The starting design is a 123-residue nanobody modelled against a DUF4296 domain-containing protein from Cyclobacteriaceae. Every structure and every change in binding described here is a computer prediction, not a measurement.

Target: MKYLSIAIACLFGTFSCAKNNEAEGILSEDTMVNILVDIHLTEGFVQSLSIPYDSTKVLYPILEKRIFEKHGVPDSVYIKSLEFYLRDAAKMEYLYERTIDSLSVKEKEAQQNQQP

Starting nanobody: QVQLVESGGGLVQAGGSLRLSCAASGATFTFEANTWFRQAPGKEREFVAAVDWDDDSTTYLPSVKGRFTISRDNAKNTVYLQMSSLKPEDTAVYYCGGIRPSGSIPPGFSLYWGQGTQVTVSS

Folding the sequences together gives this model.
Amino acid sequence: MKYLSIAIACLFGTFSCAKNNEAEGILSEDTMVNILVDIHLTEGFVQSLSIPYDSTKVLYPILEKRIFEKHGVPDSVYIKSLEFYLRDAAKMEYLYERTIDSLSVKEKEAQQNQQP
Amino acid sequence: QVQLVESGGGLVQAGGSLRLSCAASGATFTFEANTWFRQAPGKEREFVAAVDWDDDSTTYLPSVKGRFTISRDNAKNTVYLQMSSLKPEDTAVYYCGGIRPSGSIPPGFSLYWGQGTQVTVSS
């Protein structure tokens, strides 16, 4: 299956995009982080429902589909991209660190909205 | 705000049937997916049924598959759970849920829940 290239605004498109986009069908690091943030938020939400694991197995794919639709990304492209990044442990650790940082910002924004 | 309201619960003999309804009050939008959960006294809440209206895929708790059917009437903005061949172990409060896109607000969807309707199946 061939995806349309994801339009990522690169400051020097041919320079930066050519290096990152030579592995056609791989999501950018920024897109991966944004999806991972949404996945972690969704996992936290499902956990807060306090329902048995067998029930979460049914619910989670429905919610995950909405995450991929939000980003305009088929799940197969996400999986392929995840496998690509997992081949480089340092790169994957960096993506995960960025994900944690972004989740921390969202937590601070939520606390700000509650402050008088 | 938007509130889901379940109705159609009640007391029924084992082997009987009920149809639960779930409607959104205070809103005219439809959901992209709907769910039903139930909770019996002293037990954890459990999944019963879900449907993704994008592709009409359905999933049922194995113990209710073949006996329960989720459906909708878009003209009435109402979701149904048709329950047949009811058993005493189906006794629970039944809750409906709805999933709607939330635009760019993470994670990109909102989940709505109702207050529940009691179903009691006597032996």

Residues are numbered sequentially along each chain, not by an antibody scheme. The nanobody sits against a mostly helical surface. From CDR3, I99, F109 and L111 cover a largely hydrophobic patch formed by the target's T42, F45, L49 and L63. The acidic E32 in CDR1 and D52, D54 and D55 in CDR2 form salt bridges with the target's K65 or R66, while the framework rests against target residues I51, P52, S55 and V58.

Each variant mutates the template, the best design so far, and is compared with it.

## Variant 1

Do G108->R and L111->R in CDR3 improve binding, or are they a liability?

Result: They are a predicted liability. In the template, G108 grazes target K70 and L111 lies against target F45 and L49. The variant cannot be placed reliably, so its contacts are unknown, but positive charge plausibly suits neither a neighbouring lysine nor a greasy patch.

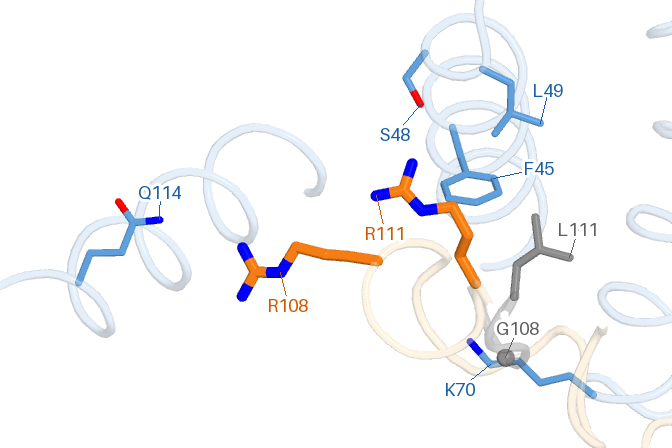
L111->R and G108->R overlaid on the template's pose near target F45, L49 and K70, with old side chains gray, new ones orange and target residues blue. In every panel, a dashed line is a polar contact in that particular model; a bond that most other predictions lack is treated as absent in the text.

## Variant 2

What impact do D55->Y and T59->I in CDR2 have on binding strength?

Result: Predicted strength decreases, and the binding mode becomes uncertain. T59 had rested on target V58, and D55 had paired with target K65. Tyrosine cannot make that salt bridge, which may explain the loss.

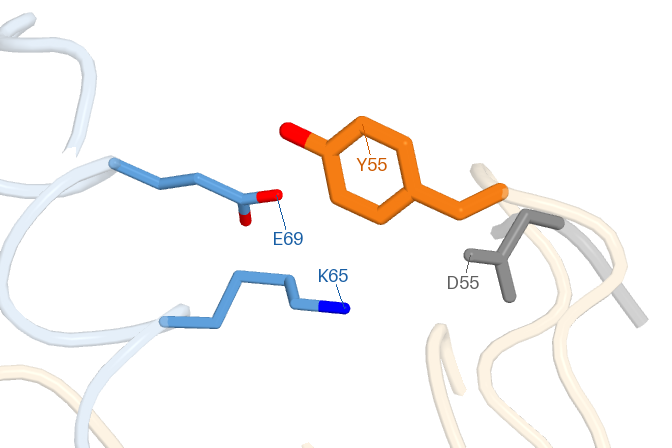
D55->Y beside target K65 and E69.

## Variant 3

Would P106->A and P107->G in CDR3 leave the nanobody binding any differently?

Result: No, essentially no differently in the model. The prolines had met target K106 and D38, respectively. Alanine holds no lasting contact and glycine only brushes target L41, so those proline contacts appear dispensable.

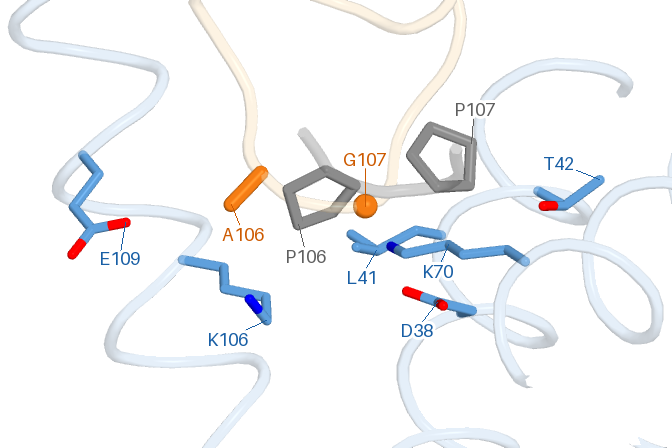
P106->A and P107->G near target D38, L41 and K106.

## Variant 4

Do D54->S in CDR2, with G103->E and F109->I in CDR3, help or hurt?

Result: They are predicted to hurt, leaving no dependable pose. D54 had bridged to target K65, G103 had skimmed target K70, and F109 had lain against target T42, L63 and R66. Losing either the salt bridge or the broad ring could be responsible.

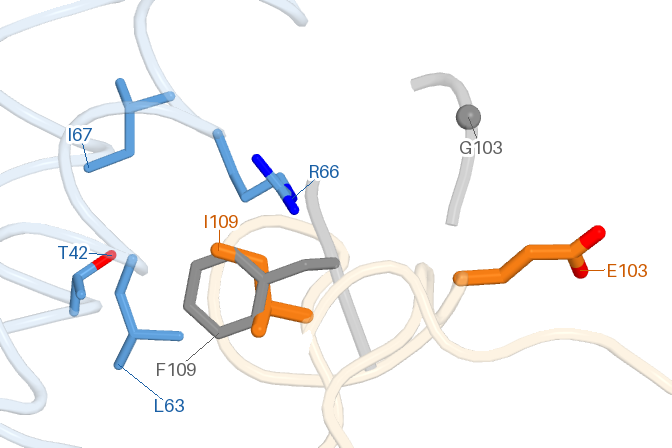
F109->I and G103->E with target T42, L63 and R66.

## Variant 5

How do S104->P, P107->R and F109->L, all in CDR3, affect binding strength?

Result: Computed strength falls, and the placement is unclear. S104 had only grazed target K70, and P107's contact with target D38 seemed expendable in variant 3. Leucine may fill F109's place poorly, although the new proline or arginine could also disturb the loop.

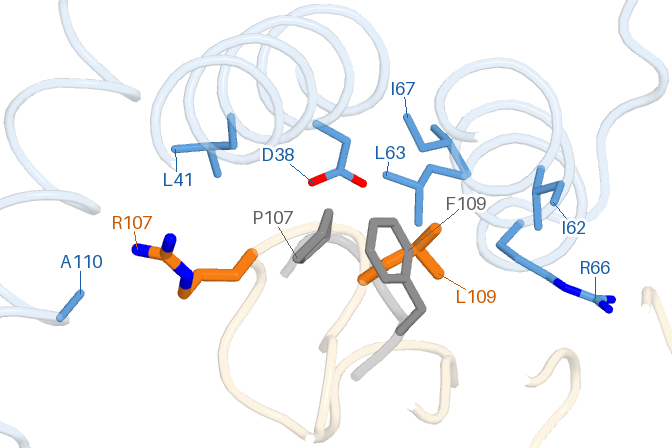
F109->L and P107->R near target D38, L63 and R66.

## Variant 6

Would D55->T in CDR2, with G103->R and F109->V in CDR3, make any difference?

Result: Yes, predicted binding is weaker, with no trustworthy arrangement. The mutations remove the charge that paired with target K65, add a positive one where glycine neared target K70, and shrink the side chain covering target L63. Any of these might be costly.

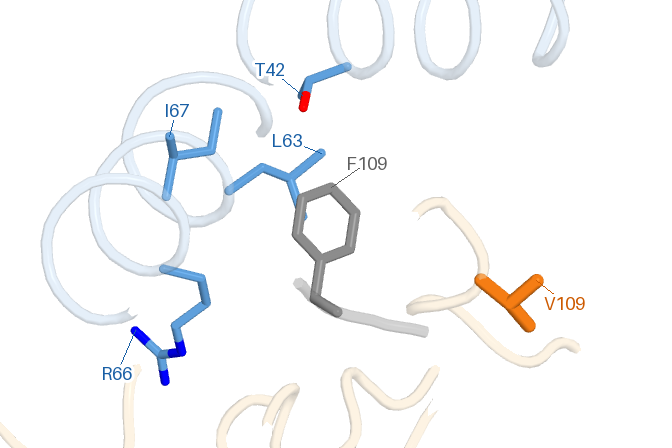
F109->V overlaid on the template's pose among target T42, L63 and R66.

## Variant 7

Are S102->T, P106->G and G108->P in CDR3 an improvement or a liability?

Result: Neither; they are predicted to be neutral. Position 102 stays clear of the target. Glycine at 106 only brushes target L41 and K106, whereas the new proline at 108 settles against that leucine. A small hydrophobic gain may offset a small loss, or these edge contacts may matter little.

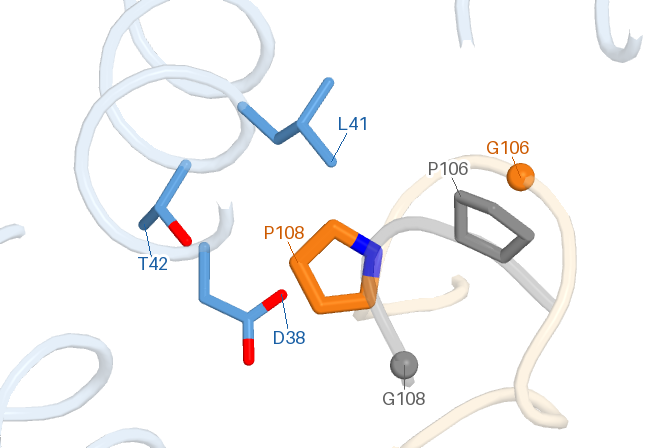
P106->G and G108->P near target D38, L41 and T42, with the template overlaid on the new pose.

## Variant 8

What is the impact of A33->F in CDR1 and S110->E in CDR3?

Result: Predicted binding strength increases greatly, and this variant becomes the template. Alanine hardly reached target I62 and R66; phenylalanine presses against both and against target L63. Position 110, previously out of contact, now grazes target F45.

The pose also shifts, bringing the nanobody's E46, F47 and T59 against the target's P52, L59 and I62, respectively. A ring filling underused hydrophobic space is the likeliest explanation, though neither mutation is tested alone.

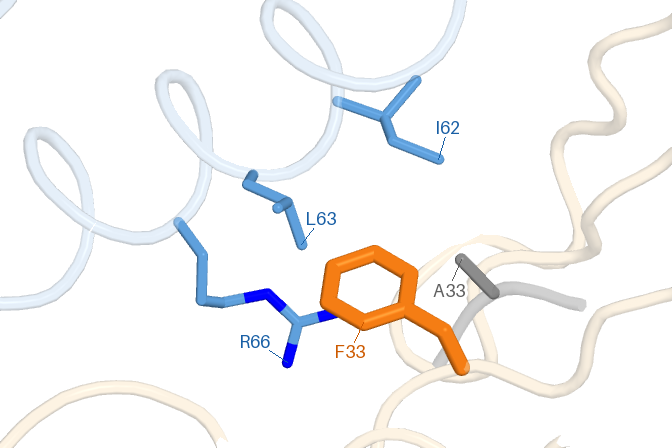
A33->F beside target I62, L63 and R66.

## Variant 9

Would G103->R and F109->T in CDR3 change how the new template binds?

Result: Yes, it is predicted to bind far more weakly, in no well-defined position. G103 has no stable contact in this template, but F109 spans target T42, F45, L63 and R66. A small, polar threonine probably cannot cover that surface.

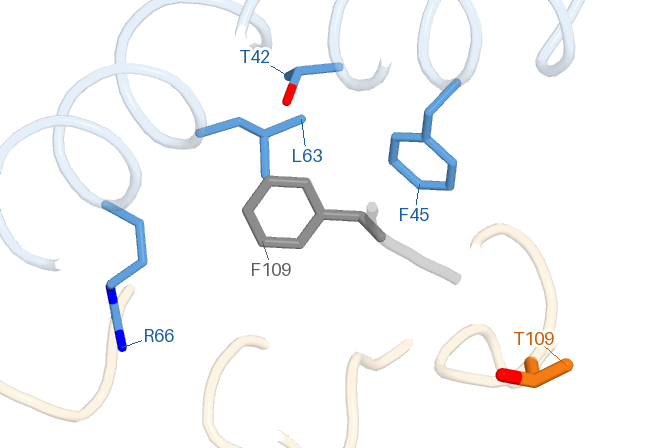
F109->T overlaid on the template's pose among target T42, F45, L63 and R66.

## Variant 10

Do F33->Y, D54->N and L111->R, one in each CDR, improve binding or impair it?

Result: They impair predicted binding. Tyrosine keeps the ring's contacts with target I62, L63 and R66. Asparagine turns a repulsion from target E69 into a hydrogen bond, although the nanobody's D55 now sits near that acid.

Arginine at 111 retains target L49 but loses F45, and the nanobody's I105 and P106 let go of the target around A110. Poorer hydrophobic contact from CDR3 may outweigh the new bond.

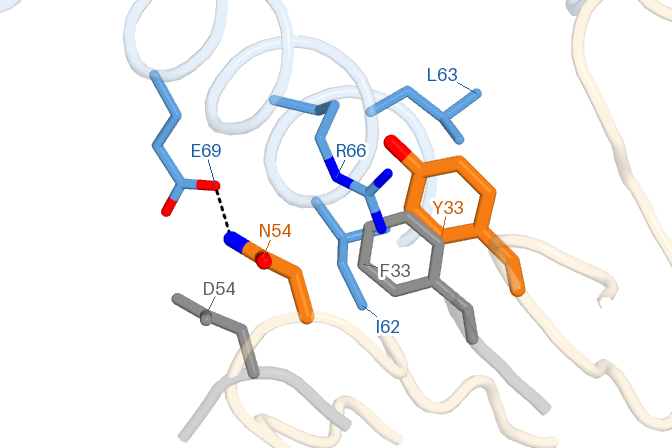
F33->Y and D54->N with target I62, L63, R66 and E69.

## Variant 11

What do F33->L in CDR1 and I99->A in CDR3 do to binding strength?

Result: Modelled strength drops sharply, and no reliable pose emerges. F33 had covered target I62, L63 and R66, and I99 target F45 and L63. Shrinking both probably leaves a gap around that shared leucine.

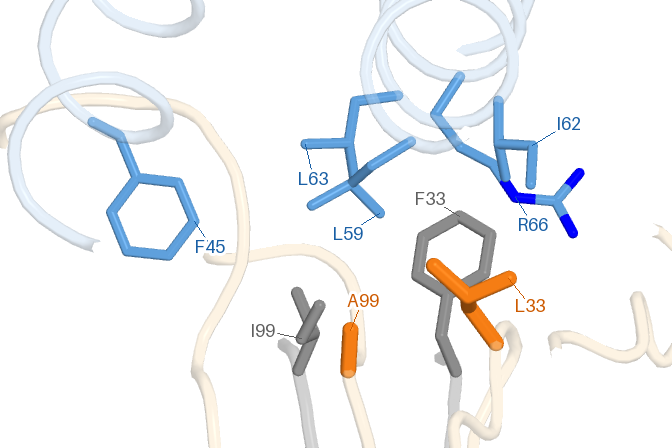
F33->L and I99->A near target F45, I62, L63 and R66.

## Variant 12

Would the nanobody bind differently with I105->T and F109->I in CDR3?

Result: Yes, far more weakly by prediction, and its position is unresolved. I105 had leaned on target E109 and A110, and F109 on the patch around target F45 and L63. Isoleucine at 109 is still hydrophobic, so shape may matter there, though the more polar threonine at 105 could share the blame.

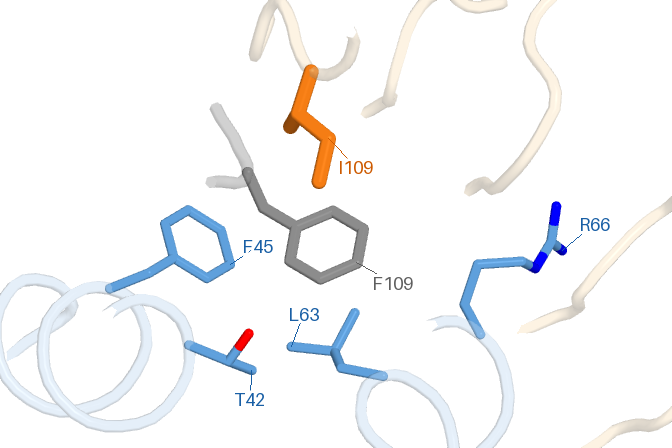
F109->I overlaid on the template's pose beside target T42, F45, L63 and R66.

## Variant 13

Are D52->L in CDR2 and I99->M in CDR3 an asset or a liability?

Result: They are a large predicted liability, leaving the docking uncertain. Leucine cannot reproduce D52's salt bridges to target K65 and R66. Flexible methionine may also fit against target F45 and L63 less snugly than isoleucine.

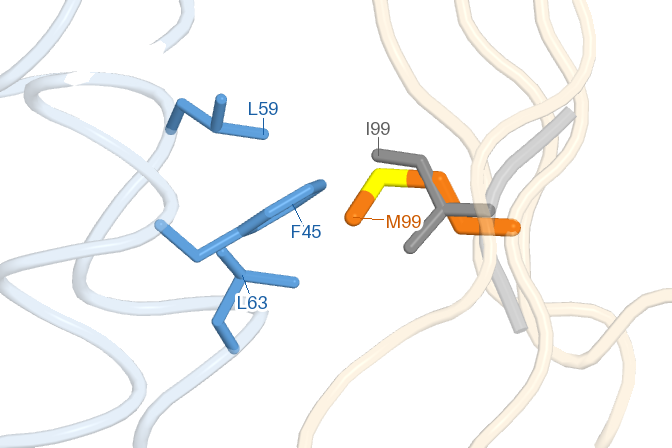
I99->M near target F45, L59 and L63.

## Variant 14

How does binding respond to D52->E and D54->S in CDR2, with I99->V in CDR3?

Result: Predicted strength decreases greatly, with no convincing pose. This is hard to explain from the old contacts: glutamate keeps the charge facing target K65 and R66, serine removes an acid near target E69, and valine only shortens the residue against target F45 and L63. Exact length may matter at 52 or 99.

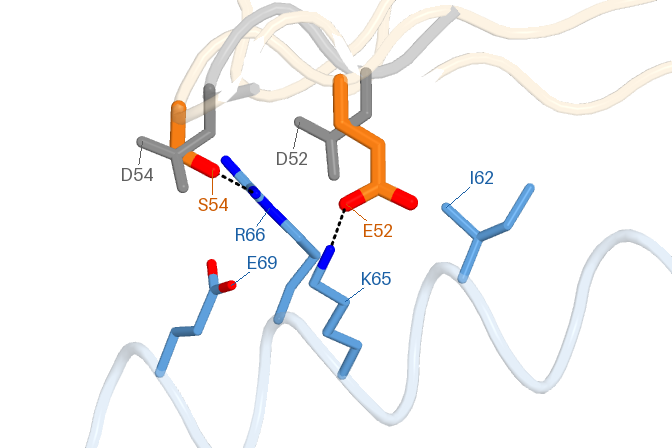
D52->E and D54->S near target K65, R66 and E69.

## Variant 15

Would D55->W in CDR2, with G103->Y and F109->Y in CDR3, alter binding?

Result: Yes, it is expected to be far weaker, and the model cannot settle on a placement. Tryptophan removes the charge paired with target K65, position 103 gains bulk where there was no contact, and 109 gains a hydroxyl where it faced target F45 and L63. Lost charge, crowding or buried polarity could each contribute.

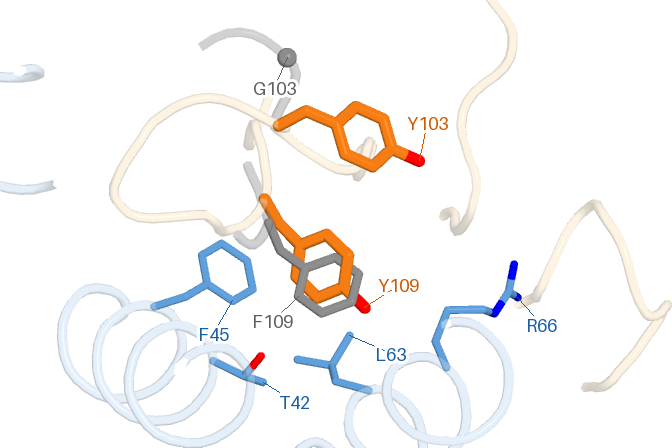
F109->Y and G103->Y overlaid on the template's pose with target T42, F45, L63 and R66.

## Variant 16

Do D54->R in CDR2 and P107->F in CDR3 improve binding, or are they a liability?

Result: They improve predicted binding and are carried into the template. Aspartate had faced the like charge of target E69. Arginine forms a salt bridge with it and lies along target R66, despite their shared positive charge.

Phenylalanine at 107 merely grazes target L41, where proline had rested on both L41 and K106. The nanobody also loses D52's bridge to target K65, I105's contact with target E109 and P106's with target A110. The charge reversal is therefore the more plausible source of the gain.

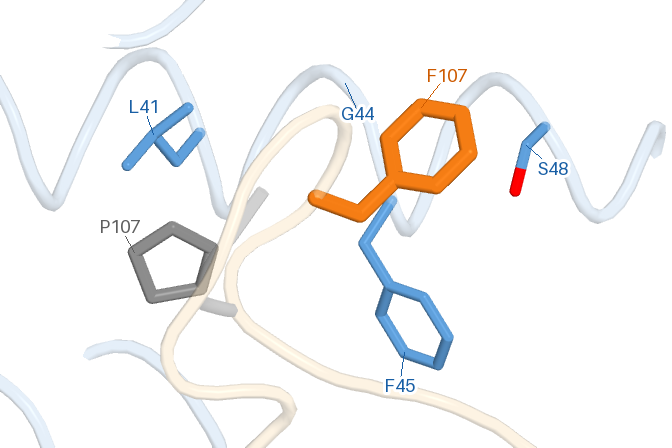
P107->F near target L41, F45 and S48, with the previous template overlaid on the new pose.

## Variant 17

What impact does E32->S in CDR1 have, together with G103->T and L111->I in CDR3?

Result: Predicted binding strength increases, and the template takes on all three mutations. Serine trades glutamate's salt bridge with target R66 for hydrogen bonds to that residue, including through the backbone. Position 103 remains out of contact, and isoleucine at 111 keeps target F45 while giving up L49.

A short polar side chain may suit the arginine better here, but the contacts do not single out a cause.

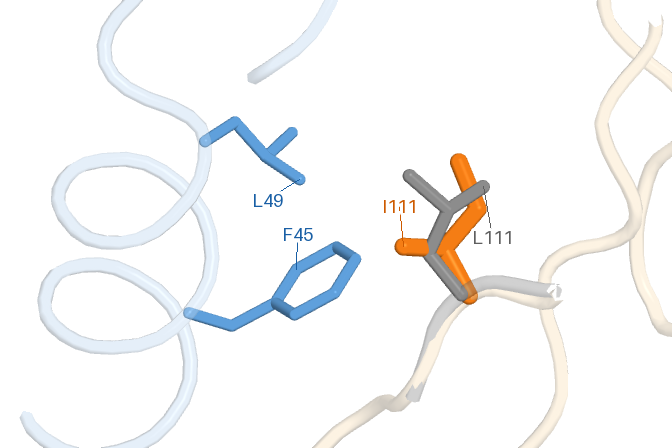
L111->I beside target F45 and L49.

## Variant 18

Would F33->M in CDR1 and R54->I in CDR2 leave the nanobody binding any differently?

Result: Yes, more weakly in the model. Methionine keeps target I62 and L63 but loses R66. Isoleucine still touches that arginine but cannot bridge to target E69. A new hydrogen bond from the nanobody's S57 to target K65 apparently fails to compensate.

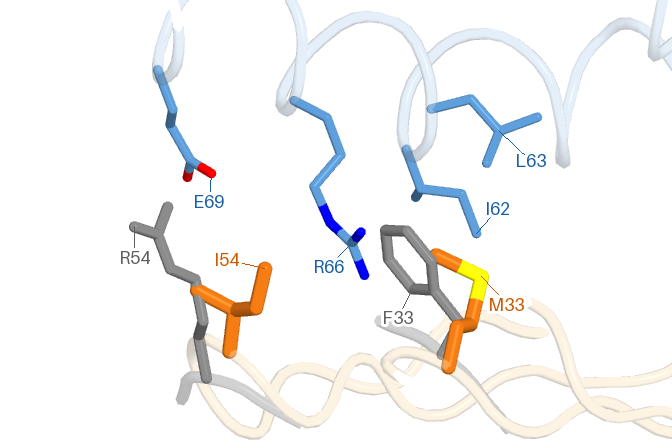
F33->M and R54->I with target I62, L63, R66 and E69.

## What the target asks of a binder

The best design is variant 17, carrying E32->S, A33->F, D54->R, G103->T, P107->F, S110->E and L111->I. It is predicted to bind far better than the start, with a confidently modelled interface.

Final nanobody: QVQLVESGGGLVQAGGSLRLSCAASGATFTFSFNTWFRQAPGKEREFVAAVDWRDDSTTYLPSVKGRFTISRDNAKNTVYLQMSSLKPEDTAVYYCGGIRPSTSIPFGFEIYWGQGTQVTVSS

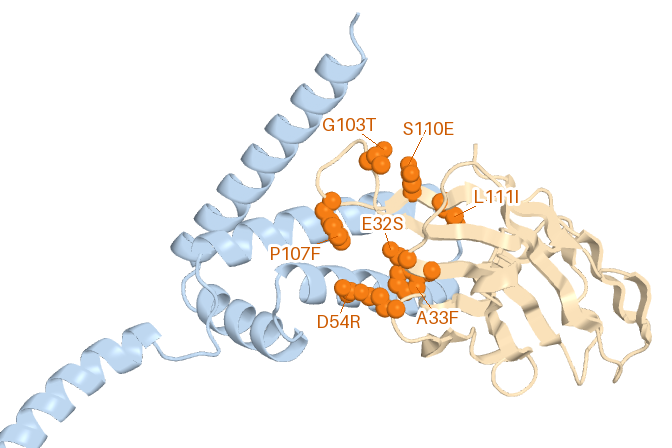
The whole final complex, with the target pale blue, the nanobody pale orange and the mutated side chains as orange spheres.

Because mutations always come in groups, the preferences at single positions are inferences. The predictions favor close hydrophobic coverage of the target's F45, I62 and L63, using phenylalanine at nanobody positions 33 and 109 and isoleucine at 99 and 111. The framework's F37, E44, E46 and F47 support this along the target's stretch from I51 to L59.

At the charged edge, they favor serine at 32 and aspartate at 52 for target R66, and arginine at 54 for target E69. The nanobody's positions 102 and 106 to 108 accept several substitutions.

They disfavor arginine at 111 and replacing D52, I99 or F109, even with similar residues. D55 also seems safer kept, although it makes no salt bridge in the final model. Every variant that replaces one of these four residues is predicted to bind more weakly.